Client: A phenylalanine sits among the basic and aliphatic side chains of this site on cyanobacterial large ribosomal subunit protein uL22.

The target sequence is: MIKVKAQAKWIKISPRKLGRVLELVRGKLAVEALRLLGFMPQKGARILEKVVKSALANAKNNYKLGEGDLLVTEAYVNKGITMRRWQPRARGRIDPVKKRTSHVTVWVSPRPTPAPSEKGPATGQAKRKGKGAGKKRPKEEG

My starting minibinder, 66 residues long, is: HHPSEEEEEARLEALFRRLEEYYAMAAEAGLPEAYRRILREALREAREEGDEELIQMIEVILEWLQ

Backbone model:
């Protein structure tokens, strides 16, 4: 399976917050992920948009893959350094604050070419064998 | 028995159109406080509808707006 990645490092958003957004984009088409990120006005969302666009460009340039067929198959965040910063306050006080950073990795892959069986019967219907019904059989063979 | 790929795309498109509408309403009303209020109301409606994907999307957006 072809997988193409892009990364952004030193993002000034906590890994937890980024991870929550990445959960939303994982499994979606990359173009859908970009649309979702557009509803977030934060600068971090612009960074994530750039990462997804970079992964798309890498896939197009290196593998000639169409942008509309690329899924975000993996998306994860790693903890970057935690910076201890001071923040000037009124009256000369300095408050120590922790600033967490993150590194984001996004992988895109061509969506699997599904057996046309679920939309049309390339196989004439062999597919019934395990998709779509939640019976004991689809479990079916089980 | 299972939605076609086109039906899934249409559902996601409808979901994105709802999000676009919320964003547009917030922009009309002066952003970020209005956006939080609109999304909190939308979250209540999504919970009543049981739309788990919309619920998750709205919750994540609200967390980032804090």
């Amino acid at each position: 399976m072809i997988k193409v990645k892009a990364q952004a490092k030193w993002i000034k958003i906590s890994p937890r917050k980024l991870g929550r957004v990445l959960e939303l984009v994982r499994g979606k088409l990359a173009v859908e992920a970009l649309r979702l990120l557009g509803f977030m006005p934060q600068k971090g969302a612009r960074i994530l948009e750039k990462v997804v666009k970079s992964a798309l460009a890498n896939a197009k340039n290196n593998y000639k893959l169409g942008e509309g067929d690329l899924l975000v198959t993996e998306a994860y965040v790693n903890k970057g350094i935690t910076m201890r910063r001071w923040q000037p306050r009124a009256r000369g006080r300095i408050d120590p604050v922790k600033k967490r950073t993150s590194h984001v990795t996004v992988w895109v892959s061509p969506r699997p070419t599904p057996a046309p069986s679920e939309k049309g019967p390339a196989t004439g219907q062999a597919k019934r064998k395990g998709k779509g019904a939640g019976k004991k059989r689809p479990k079916e063979e089980g | 028995h299972h939605p076609s790929e086109e039906e899934e795309e249409a559902r996601l498109e409808a979901l994105f159109r709802r999000l676009e509408e919320y964003y547009a309403m917030a922009a009309e009303a002066g952003l970020p406080e209005a956006y939080r209020r609109i999304l909190r109301e939308a979250l209540r409606e999504a919970r009543e509808e049981g739309d788990e994907e919309l619920i998750q999307m709205i919750e994540v957006i609200l967390e980032w707006l804090q």

How do they meet?

Consultant: Every structure and change in binding here is computed, and none is confirmed by measurement. That phenylalanine, target F39, is surrounded by the binder's first two helices. The third lies along target K17, R20, V21 and L24.

Client: What does Q56->E/E63->D do to the binder?

Consultant: Predicted affinity falls sharply. In the starting third helix, Q56 rests against target L24 and E63 forms a salt bridge with target R20. The variant has no reliable pose, so a penalty for charge beside leucine is only an inference.

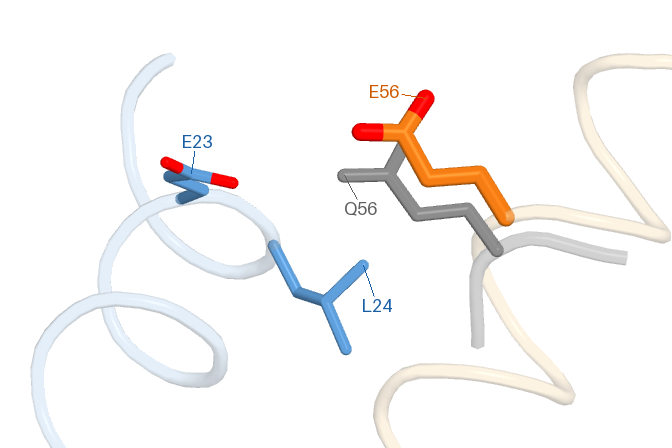
Q56->E near target E23 and L24, with the old side chain gray, the new one orange and target residues blue. Dashes in these pictures mark polar contacts in a single prediction; the discussion ignores those that don't recur across predictions.

Client: And Y23->Q/E63->D/W64->M?

Consultant: The calculation favors it, and it becomes the incumbent, the basis for further designs. In the first helix, Q23 keeps tyrosine's contact with target F39 and adds a hydrogen bond to the target's G38 backbone. D63 loses target K17 but pairs with both R16 and R20. M64 gives up much of tryptophan's broad contact, retaining target V21 and Q42. The new polar contacts may compensate, though no mutation is isolated.

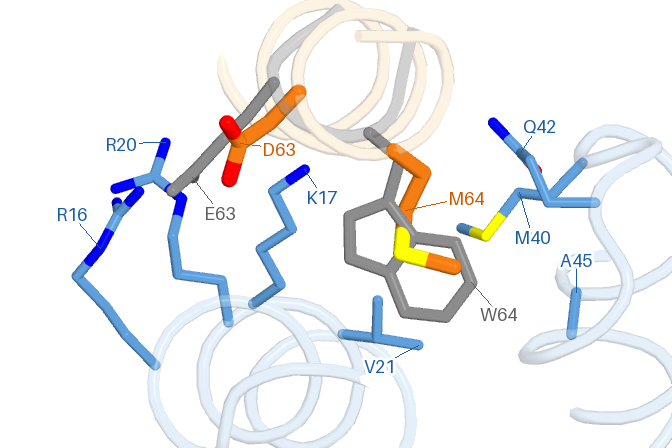
W64->M and E63->D with target R16, R20, V21 and Q42.

Client: How does E5->A/E13->Y/V60->A compare?

Consultant: It is predicted to destabilize the complex greatly. The incumbent's E5 grazes target R111, E13 pairs with target R35, and V60 nestles against target R20, V21 and L24. The new contacts are uncertain, but tyrosine lacks the charge and alanine probably underfills valine's space.

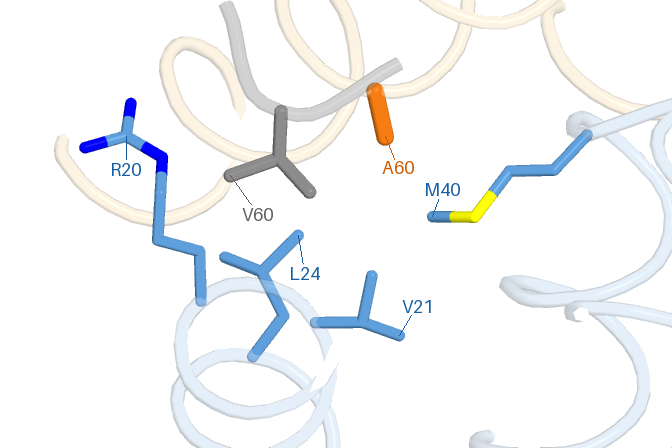
V60->A among target R20, V21, L24 and M40.

Client: What about F16->L/E20->T?

Consultant: This design is strongly disfavored by the calculation, with no dependable placement. Binder F16 spans target E32, R35, L36 and F39, while E20, a helical turn away, pairs with target R35 and touches F39. Both smaller replacements may fall short of that surface.

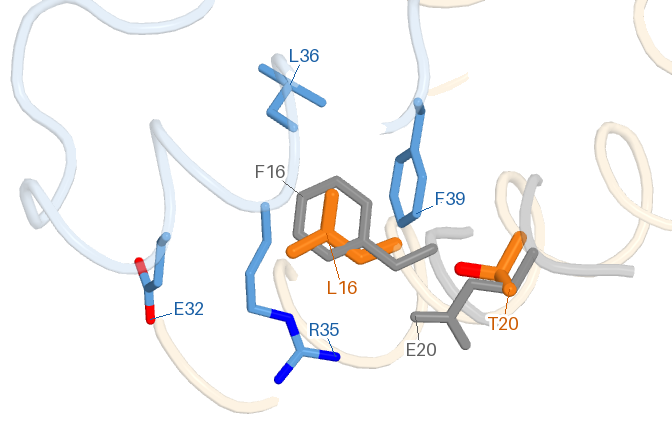
F16->L/E20->T facing target E32, R35, L36 and F39.

Client: And F16->L/Y35->M?

Consultant: Predicted affinity drops steeply, and no clear pose emerges. Binder Y35, in the second helix, hydrogen-bonds to the backbone of target F39 and leans on P41. Methionine has no hydroxyl to offer, which may compound the loss of the F16 ring.

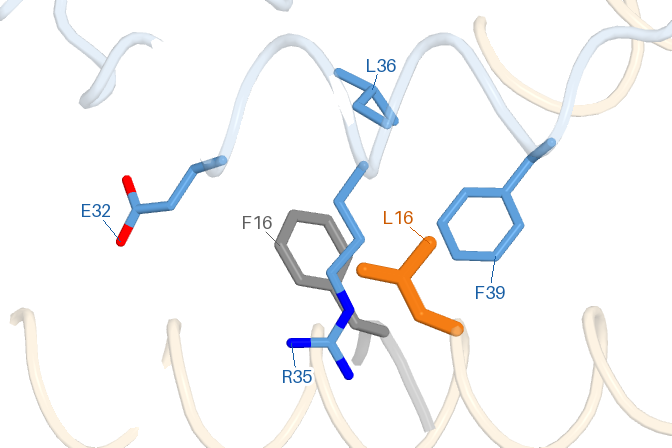
F16->L beside target E32, R35, L36 and F39.

Client: What happens with E5->M/E20->M/Y35->L?

Consultant: It is predicted to diminish binding severely. The geometry is unresolved, but these nonpolar side chains cannot reproduce E20's salt bridge to target R35 or Y35's hydrogen bond to target F39.

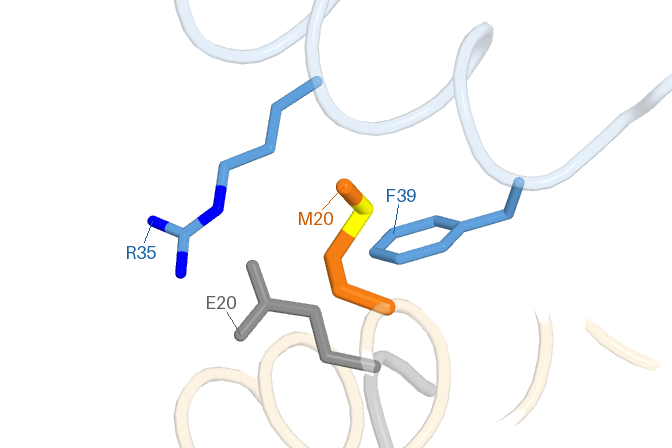
E20->M next to target R35 and F39.

Client: How does Y35->Q/D63->Y fare?

Consultant: The calculation heavily disfavors it and cannot place it confidently. Tyrosine removes the charge that D63 presents to target R16 and R20. Glutamine can hydrogen-bond, but may not match Y35's reach or its fit against target P41.

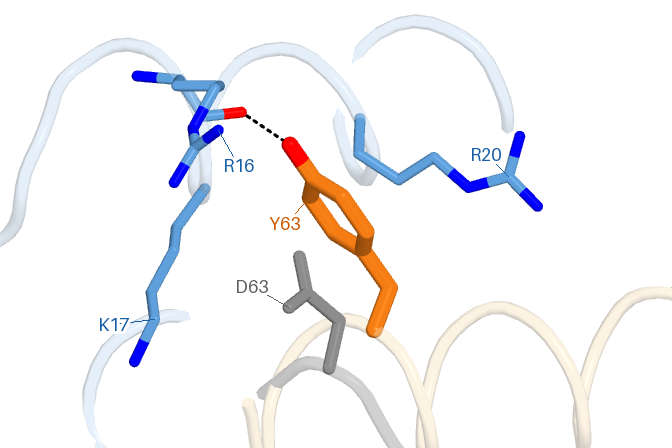
D63->Y near target R16, K17 and R20.

Client: And E5->D/Q56->F/M64->H?

Consultant: Predicted affinity falls far below the incumbent's. There, E5 only brushes target R111, Q56 meets target L24, and M64 lies against target V21 and Q42. Rigid rings might fit less well than flexible chains, but without a trustworthy pose the cause stays open.

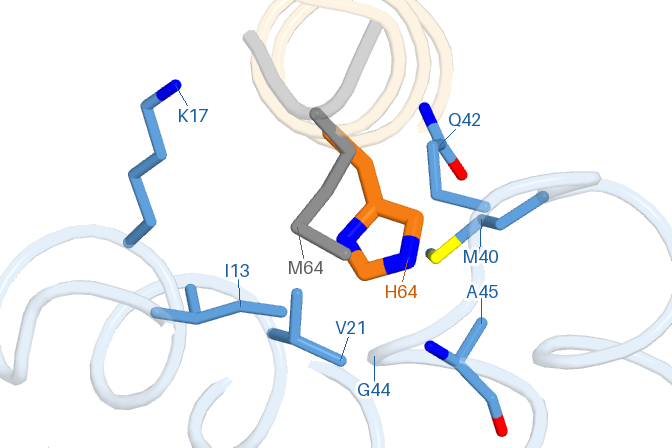
M64->H among target K17, V21, M40 and Q42.

Client: What about Q23->N/M57->I/D63->N?

Consultant: Together they are predicted to destabilize the complex markedly, leaving the new contacts unknown. N23 may be too short to reach target G38, branched isoleucine may not follow methionine between target L24 and L36, and N63 has no charge for the target's arginines.

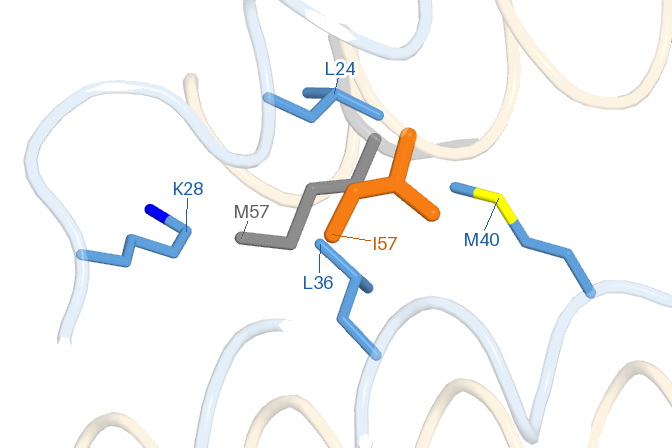
M57->I with target L24, K28, L36 and M40.

Client: What comes of L19->E/Y35->L/M57->I?

Consultant: A large fall in predicted affinity, with no settled pose. Binder L19 normally touches target F39, where a carboxylate would plausibly be costly to bury. The Y35 hydroxyl and M57's fit against target L24 and L36 are also at stake.

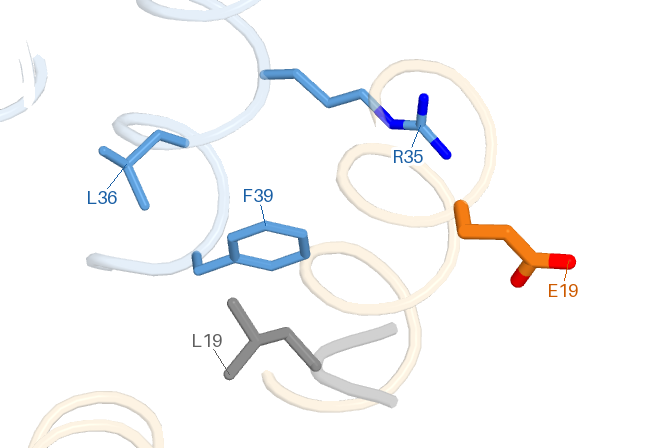
L19->E beside target R35, L36 and F39.

Client: And F16->L/Q23->R?

Consultant: This pair is strongly disfavored by the calculation. Besides shrinking F16, it replaces the glutamine bonded to target G38 with a long cation, perhaps unwelcome on a basic target. No reliable structure confirms that.

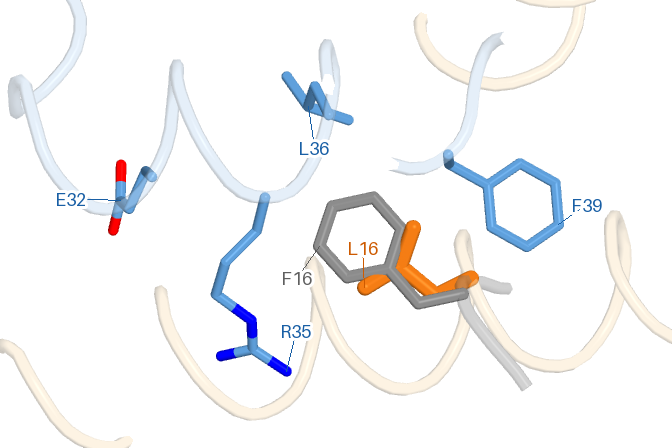
F16->L against target E32, R35, L36 and F39.

Client: How about Y35->F/D63->Y?

Consultant: It is predicted to diminish binding greatly, and its placement is uncertain. Phenylalanine keeps Y35's ring but lacks the hydroxyl for the target's F39 backbone. D63's salt bridges go too, so the hydroxyl's worth cannot be separated out.

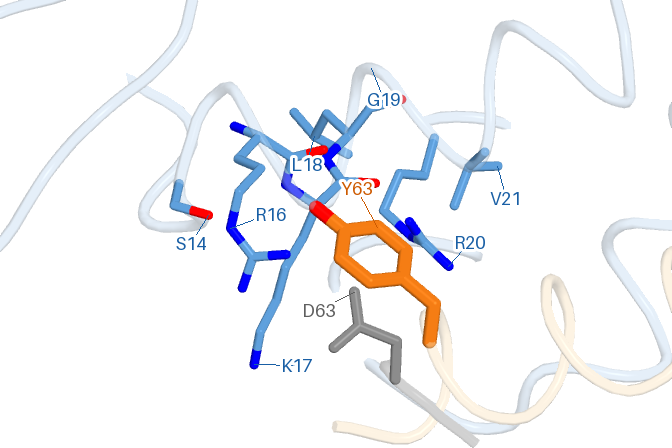
D63->Y near target R16, K17, R20 and V21.

Client: What does L12->E/F16->M do?

Consultant: Predicted affinity plunges, and no convincing pose remains. Binder L12 and F16 both lie against target E32. A glutamate could repel that residue, while methionine lacks the flat face that F16 lays across the target helix.

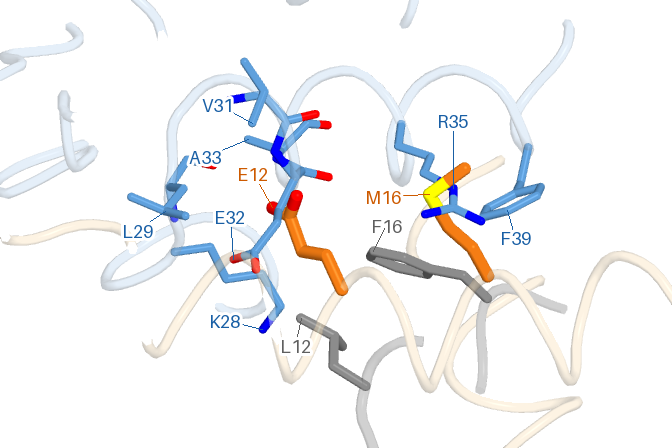
L12->E/F16->M with target K28, E32, R35 and F39.

Client: And F16->L/P32->E/L65->M?

Consultant: The calculation disfavors it by a wide margin, without a dependable structure. Binder P32 has no steady target contact, and L65 touches target P41. Losing the F16 ring beside target F39 is a recurring suspect, though never the only change.

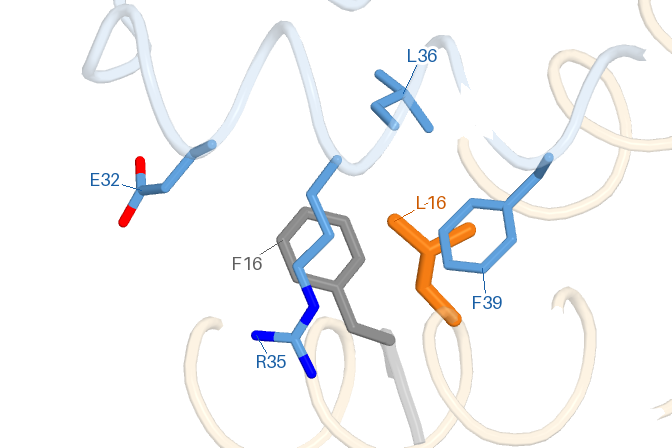
F16->L alongside target E32, R35, L36 and F39.

Client: What about F16->E/M64->N/L65->R?

Consultant: It is predicted to destabilize the complex severely. Hydrophobic side chains that cover target L36, F39, V21 and P41 all turn polar or charged. The pose is unresolved, but lost nonpolar packing is a likely explanation.

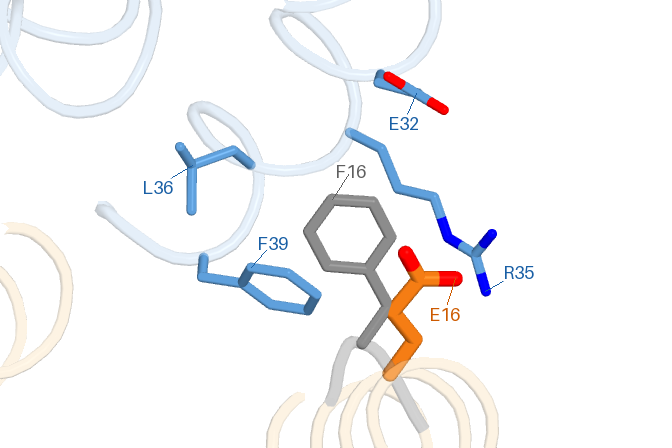
F16->E facing target E32, R35, L36 and F39.

Client: And H2->P/E8->R?

Consultant: Predicted affinity rises sharply, making this the incumbent. Binder E8, in the first helix, has no steady contact, whereas R8 forms a salt bridge with target E32, despite lying near the like charge of target R111. Position 2, in a loop, makes no lasting contact before or after. The new bridge is the likelier cause, but proline may contribute.

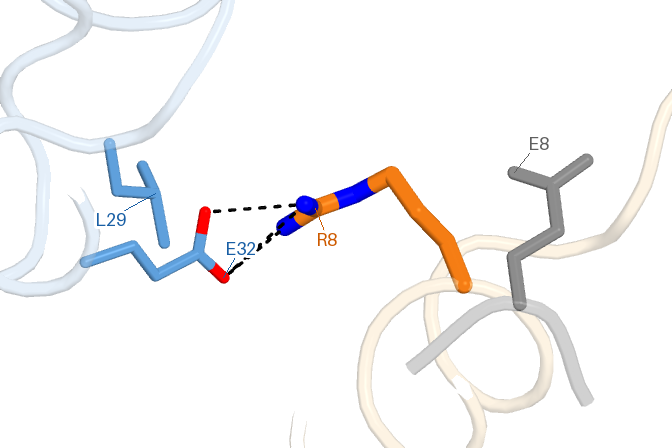
E8->R near target L29 and E32.

Client: Which design comes out best overall?

Consultant: That one, carrying H2->P/E8->R/Y23->Q/E63->D/W64->M, with predicted affinity far above the start.

Its sequence is: HPPSEEEREARLEALFRRLEEYQAMAAEAGLPEAYRRILREALREAREEGDEELIQMIEVILDMLQ

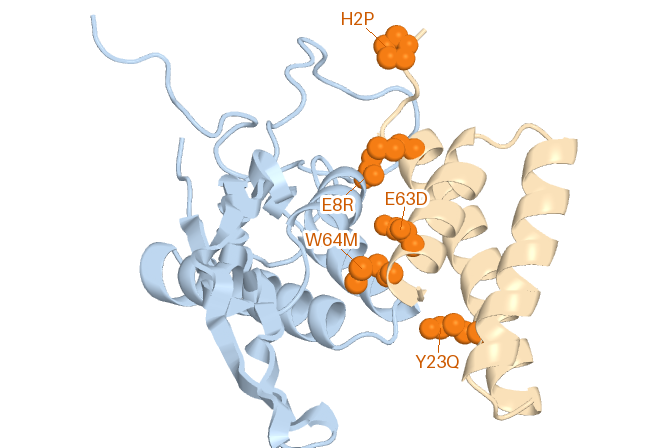
The whole final complex, target pale blue and binder pale orange, with side chains that differ from the start as orange spheres.

Client: So what does this target want from a binder?

Consultant: The predictions favor a hydrophobic center edged with matching charges. Around target F39, that means aromatic F16 and aliphatic L19, with Q23 and Y35 donating hydrogen bonds to the target backbone at G38 and F39. Along the third helix, nonpolar M57, V60, I61, M64 and L65 cover target V21, L24, L36, M40 and P41, with neutral Q56 alongside. Position 64 need not be tryptophan, at least in the company of Q23 and D63.

At the edges, the favored design sets acidic E13 and E20 against target R35, D63 against target R20, and E5 and E9 against target R111. Basic R8 answers target E32.

The calculation disfavors designs that replace F16 or Y35, put charge at binder positions 12 or 19, shrink V60, or remove the acids facing target R35 and R20. Because the mutations always come in groups, these preferences are firmer for the combinations than for any single position.